# Designing a minibinder against a DUF4440 protein

A tryptophan sits midway along a target strand whose backbone is available for pairing. The target is a DUF4440 domain-containing protein from a Marinimicrobia bacterium, and the binder is a 68-residue miniprotein. All structures and binding outcomes here are computed, with none measured in the lab.

Target: MKKMTFAIILSLLGMMLNAQTFSKAEQKVIDAVSEYWSLSNKDKKAWKNTFHESYRGWNKNNEALSNKSMVSKWIDYNFGKDEVLFWNINPIGVQLYDDIAIVHYYYMTITKDRENGKSTTSNGRWTDILMNVKGSWKIVSDHGGKKESKSQE

Starting binder: MVVNSEFSILGSSEEDLEIILAHLQQQLEELEASADEDDEDEQLQIAIMQQNIAATEQELVEARAENQ

The two are predicted to dock like this:
């Protein structure tokens, strides 16, 4: 009985909205960003499909722009390496322009290495640019990534 | 004060939930040590971390109850 409802309860808790509101249209785009994050533990093919075919993005820690082929290879690698235990996004701005949307957000993940069990927190910022393709918001570009680490060891 | 965020607790075992909680508590300590009380964005991040901790504590209580 408890196990049957566990995933539903977790989903509802993860959708707690307080104080700050976005419009229905803005929330729909935020939901598309959240779907990207939710797929990291779930479905590689669906995860890759959140990116538009014309995707060009730029992780601030990389020298070059990425494309869909490159992020797809990263997804293959990362899906096998890390287990995502927790993720969080905090949207701080949404801009809507017909079929284009821009979402600015903070993120955090807690992952566990599948081989050695070492756990790590990653946090940072993303700006995502999405395009509505027949009712589906796809990522066409992004910039951001992991906050610069100030290692003192 | 509570703020908008979206999150998911994907680790469901007692051990994974304890790992999650430890990381969140460490992040909160770091935020509180460096945050400017007058910086609304930093105070928002603290509030989000407190909500994430509370949600994880609730899941841990449920996980421990299942193991009894």
């Amino acid at each position: 009985m408890k196990k049957m409802t566990f995933a539903i309860i977790l989903s509802l808790l993860g959708m707690m909205l307080n104080a700050q509101t976005f419009s229905k249209a803005e929330q729909k785009v935020i939901d598309a960003v959240s779907e990207y994050w939710s797929l990291s533990n779930k479905d590689k093919k669906a995860w890759k499909n959140t990116f538009h075919e014309s995707y060009r993005g730029w992780n601030k820690n990389n020298e070059a722009l990425s494309n869909k082929s490159m992020v797809s290879k990263w997804i293959d690698y990362n899906f096998g390496k890390d287990e995502v235990l927790f993720w969080n996004i905090n949207p701080i701005g949404v801009q809507l322009y017909d079929d284009i949307a821009i979402v600015h957000y903070y993120y955090m993940t807690i992952t566990k290495d599948r081989e050695n069990g070492k756990s790590t927190t990653s946090n940072g910022r993303w700006t995502d640019i999405l395009m509505n393709v027949k009712g589906s918001w796809k990522i066409v570009s992004d910039h951001g990534g992991k906050k610069e680490s100030k290692s003192q060891e | 004060m509570v703020v908008n965020s979206e999150f998911s607790i994907l680790g469901s075992s007692e051990e994974d939930l304890e790992i999650i909680l430890a990381h969140l508590q460490q992040q909160l300590e770091e935020l509180e040590a460096s945050a400017d009380e007058d910086d609304e964005d930093e105070q928002l991040q603290i509030a989000i971390m407190q909500q994430n901790i509370a949600a994880t504590e609730q899941e841990l209580v449920e996980a421990r109850a299942e193991n009894q």

That tryptophan is the target's W87. Binder residues 6 to 11, a short strand and the loop after it, form backbone hydrogen bonds with target L85, W87 and I89. The binder's first helix covers target L85, F86, M108 and I110, and its second helix adds a few contacts. Each round mutates the working design, the best one so far.

## Round 1: N4Q+H23K

The N4Q+H23K variant shows far poorer predicted binding. In the binder's opening loop, Q4 trades a hydrogen bond to target N18 for contacts with target F22, Q27 and N90. In the first helix, K23 still reaches target I110 and S119 but loses histidine's hydrogen bond to T121. The pose shifts, and binder L10 unpairs from target L85. Neither mutation can be blamed individually.

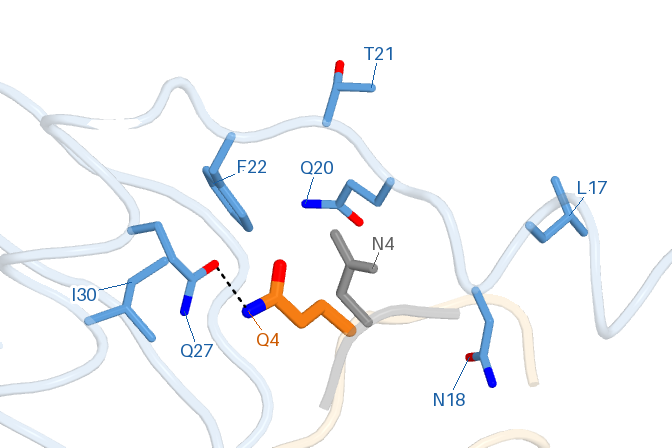
N4Q near target N18, F22 and Q27, with the old side chain gray, the new one orange and target residues blue. Dashes in these pictures mark polar contacts in a single prediction; the description keeps to bonds found in a majority of the models.

## Round 2: I9V+I20N

I9V+I20N falls far behind the working design in the prediction. Originally, binder I9 on the strand and I20 on the first helix both rest against target F86, with I20 also covering L85. The variant cannot be placed reliably. Shrinking one side chain and making the other polar plausibly spoils this hydrophobic cluster.

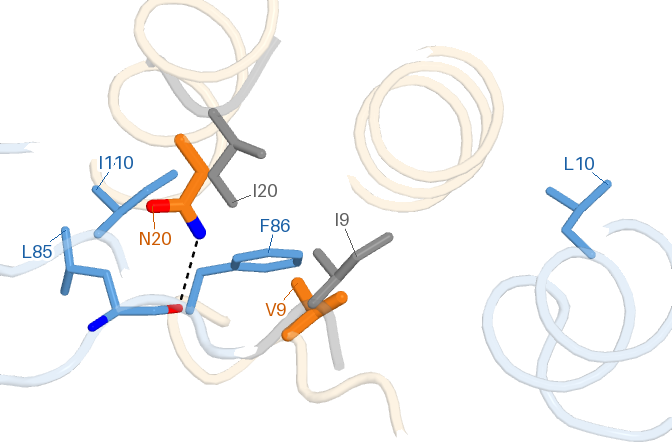
I9V and I20N near target L85, F86 and I110.

## Round 3: S8E

When S8E is modeled, the complex is stabilized. Serine on the binder strand already pairs with and lies against target W87. In a shifted pose, glutamate keeps both contacts, adds hydrogen bonds to target S38 and W87, and forms a salt bridge with K42. Its length and charge seem to reach partners that serine cannot. S8E enters the working design.

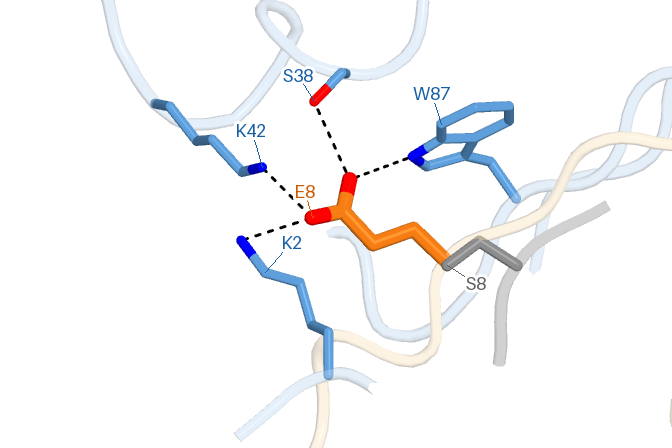
S8E near target S38, K42 and W87.

## Round 4: Q26E

Q26E is predicted to leave the binder about equally potent. Neither side chain at this first-helix position contacts the target consistently, so the new charge has no apparent partner. Q26 stays.

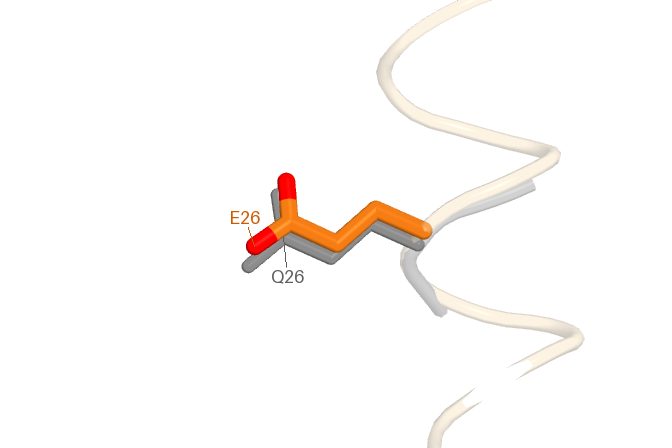
Q26E, with no target residue close enough to draw.

## Round 5: G11A

Per the model, G11A probably leaves recognition intact. This loop residue keeps its backbone pairing with target L85, and alanine adds packing against it. The methyl group fits without clear benefit, so G11 stays.

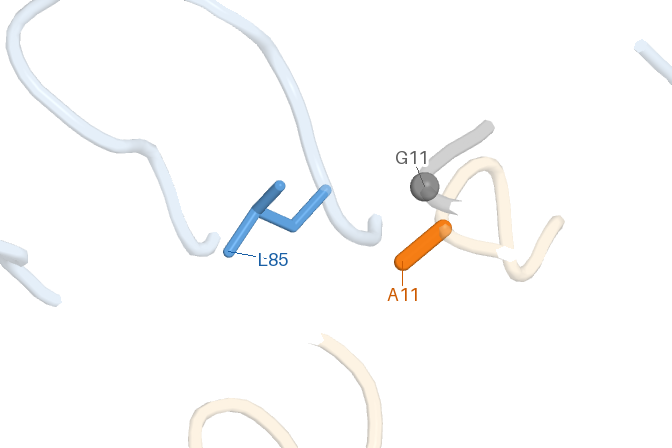
G11A beside target L85.

## Round 6: Q45N

The Q45N variant shows essentially unchanged predicted binding. On the second helix, glutamine lies against target Y106, whereas the shorter asparagine only grazes N90. Binder I20 also leaves target I110. Both lost contacts appear dispensable, but the mutation is not kept.

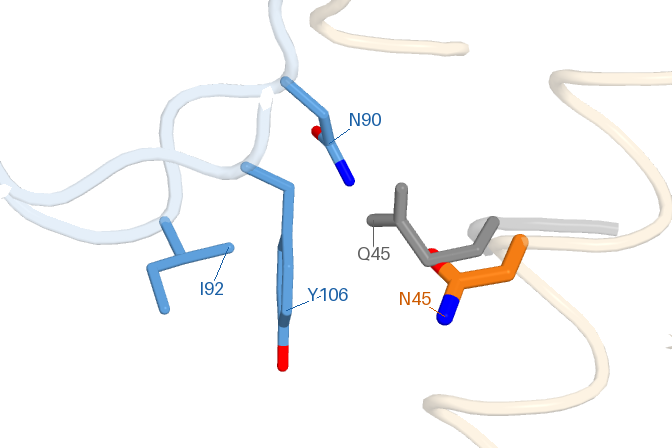
Q45N near target N90 and Y106.

## Round 7: L10P+H23Y

L10P+H23Y badly underperforms the working design in the model, which finds no trustworthy placement. Binder L10 normally pairs with target L85, and H23 hydrogen-bonds to target S119 and T121. Proline lacks a backbone NH and tyrosine is bulkier than histidine, so either could be disruptive.

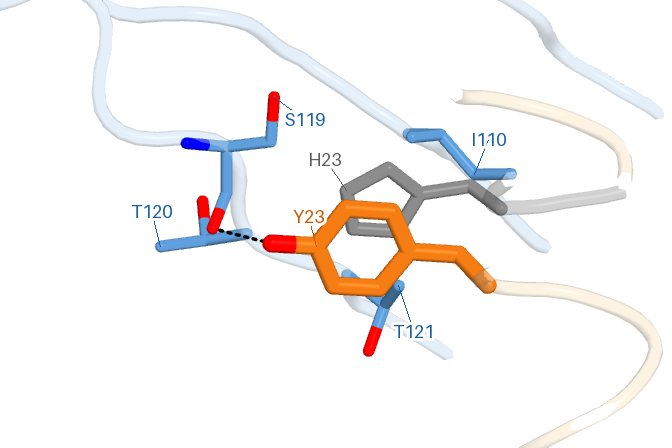
H23Y near target I110, S119, T120 and T121.

## Round 8: E62D

When E62D is modeled, stability barely changes. Shortening this second-helix side chain removes a salt bridge to target K3, while the pose shifts and binder N4 gains a hydrogen bond to the backbone of target P91. The bridge seems either minor or compensated. E62 stays.

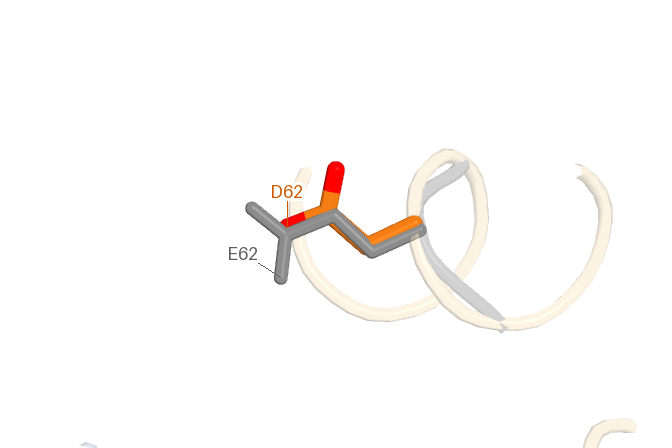
E62D, with the old binder laid onto the new pose and no target residue close enough to draw.

## Round 9: N52Q

N52Q is expected to leave potency about the same. The longer amide, on the second helix, still meets target F86 but loses a hydrogen bond to N88. The pose shifts, exchanging several packing contacts elsewhere, perhaps evenly. N52 stays.

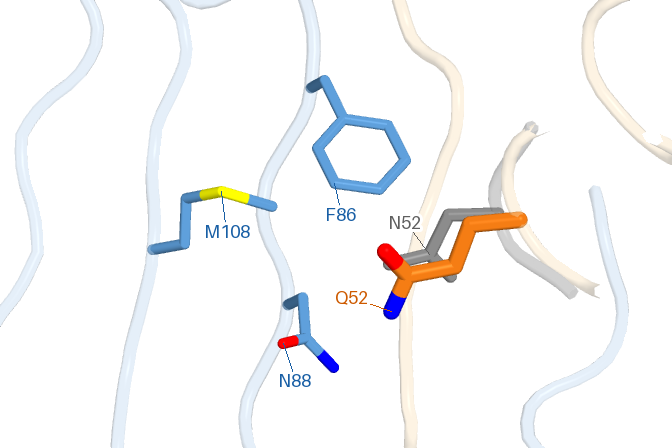
N52Q near target F86, N88 and M108.

## Round 10: L10F

Per the model, L10F probably preserves recognition. Phenylalanine keeps the backbone pairing with target L85 and the packing on N41, V84 and L85, drops K2, and reaches S38, K42 and W87. This loop position has room for a ring, but the wider contact brings no evident gain. L10 stays.

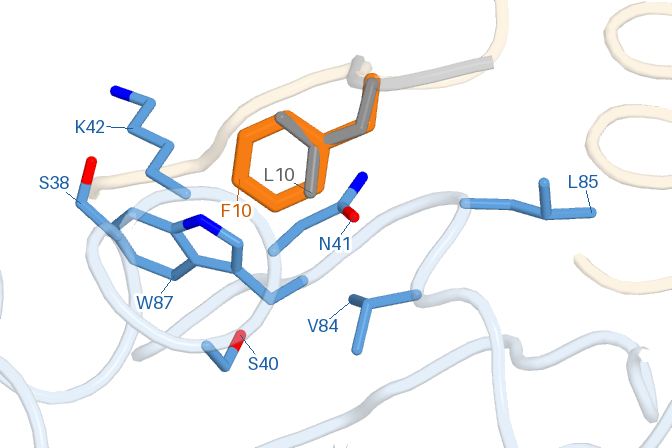
L10F among target S38, N41, K42, V84, L85 and W87.

## Round 11: G11A+Q26E

The G11A+Q26E variant shows about the same predicted binding. Although the pose shifts, binder A11 again adds packing on target L85 and E26 again finds no lasting partner. Two neutral mutations remain neutral together, and neither is kept.

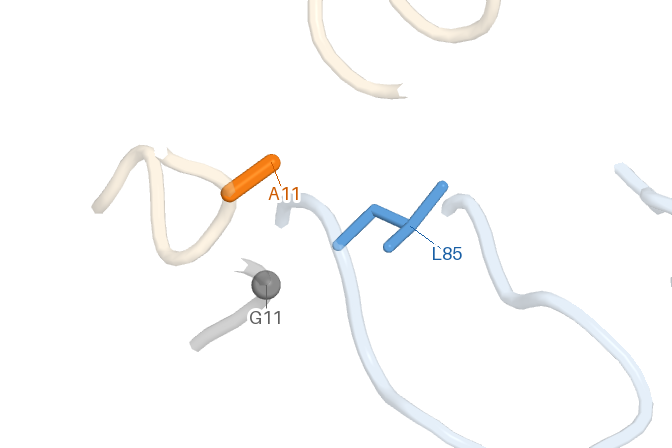
G11A beside target L85.

## Round 12: E6Q+Q45N

E6Q+Q45N roughly matches the working design in the prediction. On the binder strand, Q6 removes a negative charge near target D31 and keeps the pairing with I89, but loses contacts with target Q27 and W87. Binder N45 again gives up target Y106. Any relief of repulsion may be offset by these losses, and the pair is set aside.

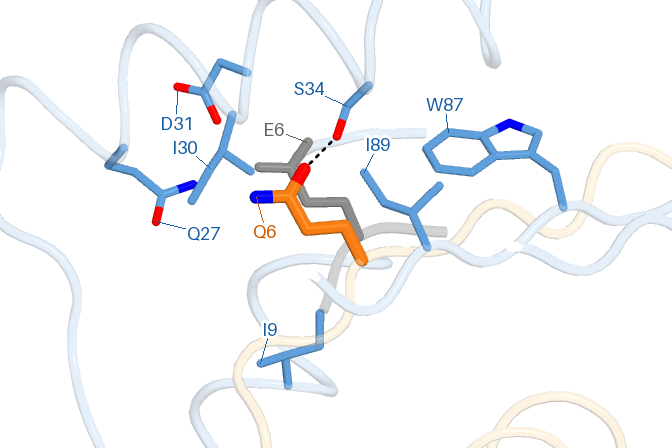
E6Q near target Q27, D31, S34, W87 and I89.

## Round 13: S5N+E57Q

When S5N+E57Q is modeled, the complex becomes more stable. Binder loop residue 5 hydrogen-bonds to target N88 both before and after, while residue 57 on the second helix has no persistent contact in either form. Binder N4 gains a backbone hydrogen bond to target N90, E6 loses one to N88, and I20 leaves I110. These contacts do not explain the gain, and neither mutation is tested alone. Both enter the working design.

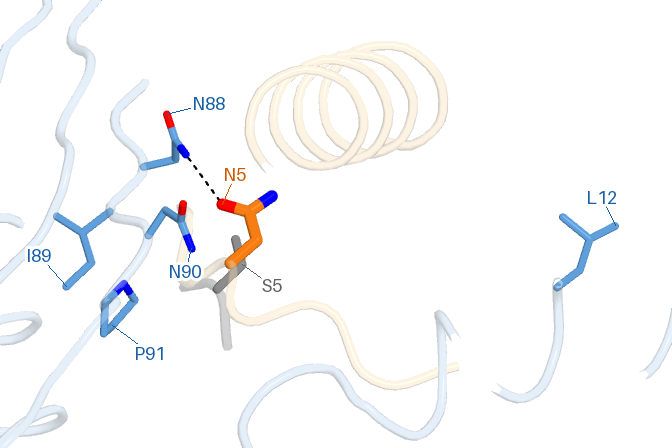
S5N near target N88, I89, N90 and P91.

## Round 14: V2K

V2K is predicted to make the binder neither more nor less potent. Near the binder's N-terminus, valine only brushes target M16, A19, Q20 and T21. Lysine hydrogen-bonds to T21 in a shifted pose, but a bond at a chain end may be worth little. V2 stays.

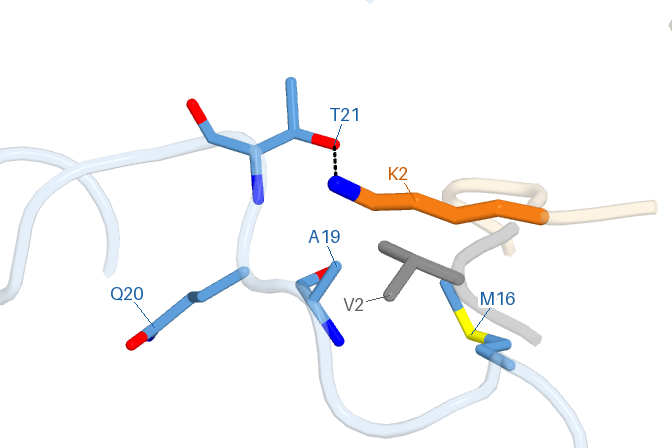
V2K near target M16, A19, Q20 and T21, with the old binder laid onto the new pose.

## Round 15: N4H

Per the model, N4H probably has little effect on recognition. Histidine keeps this loop's contacts with target F22 and N90, adding packing on P91 and a hydrogen bond to target Q27. More contacts again bring no clear advantage, so N4 stays.

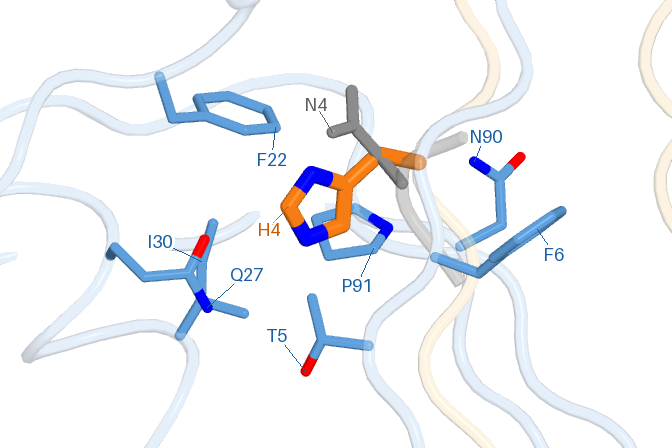
N4H near target F22, Q27, N90 and P91.

## Round 16: L10P+H23Y

On the updated working design, L10P+H23Y again shows far poorer predicted binding. This time a pose is available. Binder P10 touches only target V84 and loses the L85 pairing, as expected without a backbone NH. Binder Y23 keeps hydrogen bonds to target S119 but loses the one to T121.

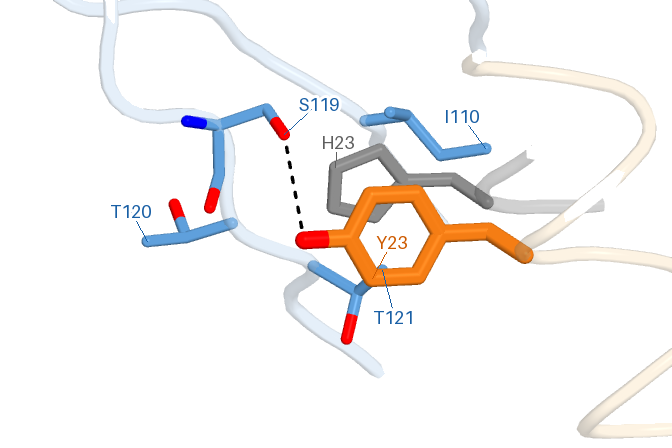
H23Y beside target I110 and S119 to T121.

## Round 17: E8D+Q45K

E8D+Q45K trails the working design by a wide predicted margin. Binder D8 keeps the salt bridge to target K42 but loses S38 and every contact with W87, including backbone pairing. The pose shifts, and binder L10 unpairs from target L85. Binder K45 packs against target Y106, which glutamine only skimmed. The shorter acid may pull the strand out of place to reach K42, although a role for K45 cannot be excluded.

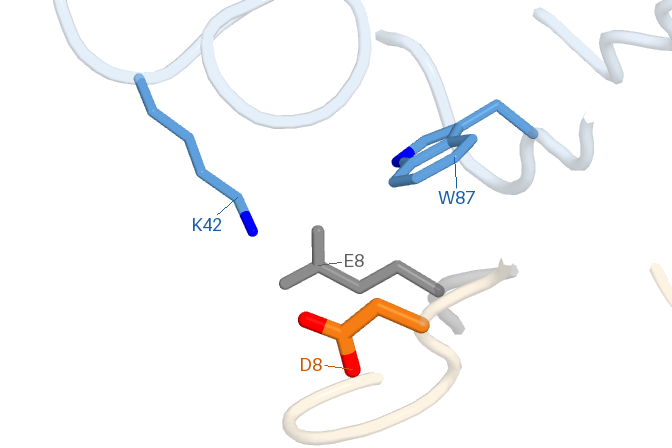
E8D near target K42 and W87, with the old binder laid onto the new pose.

## Round 18: H23Y

When H23Y alone is modeled, the complex is destabilized. Tyrosine still covers target I110, S119 and T120 and hydrogen-bonds to S119, but merely packs on T121. The pose shifts, and binder Q27 moves its packing from target T121 to M108. Both tyrosine and lysine lose the T121 hydrogen bond, suggesting that histidine's geometry matters. The drop is smaller than in round 16, so L10P appears to add its own damage. H23 stays.

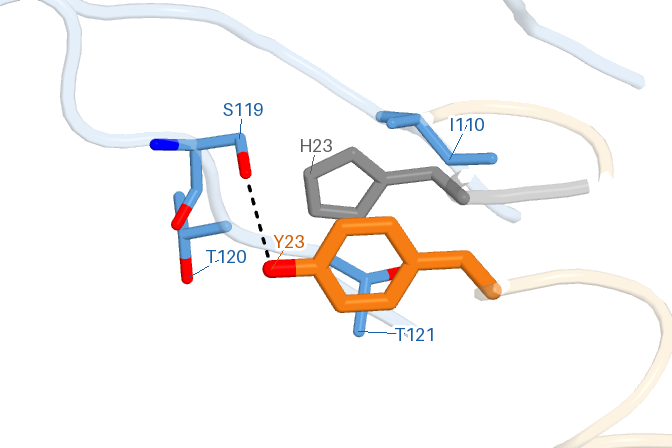
H23Y near target I110, S119, T120 and T121.

## The final design

The best design carries S5N+S8E+E57Q. It is predicted to bind far better than the starting binder, with a confidently modeled interface.

Final binder: MVVNNEFEILGSSEEDLEIILAHLQQQLEELEASADEDDEDEQLQIAIMQQNIAATQQELVEARAENQ

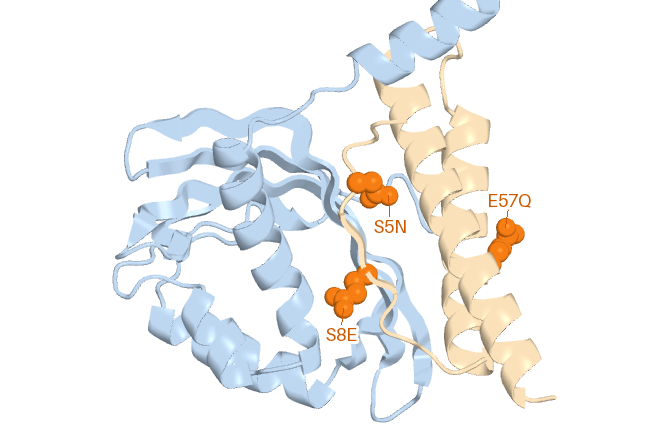
The final complex, with the target pale blue, the binder pale orange and side chains that differ from the start shown as orange spheres.

## What this target wants

The predictions favor intact backbone pairing from binder positions 6, 8, 10 and 11 to target I89, W87 and L85. Position 8 does best with glutamate, which reaches target S38 and K42 while staying paired with W87. Position 10 accepts leucine or phenylalanine, and position 11 glycine or alanine.

They also favor hydrophobic side chains over target L85 and F86, supplied by binder I9, I19, I20 and L24, although only 9 and 20 are probed, and only together. Binder position 23 prefers histidine, bridging target S119 and T121. N5 and Q57 are favored as a pair, for reasons that remain unclear.

The models argue against proline at binder position 10 and tyrosine at 23. Aspartate at 8, lysine at 23 and a polar residue at 20 are also suspect, though each appears only alongside another mutation. Extra contacts at binder positions 2, 4, 10 and 11 bring no clear predicted gain.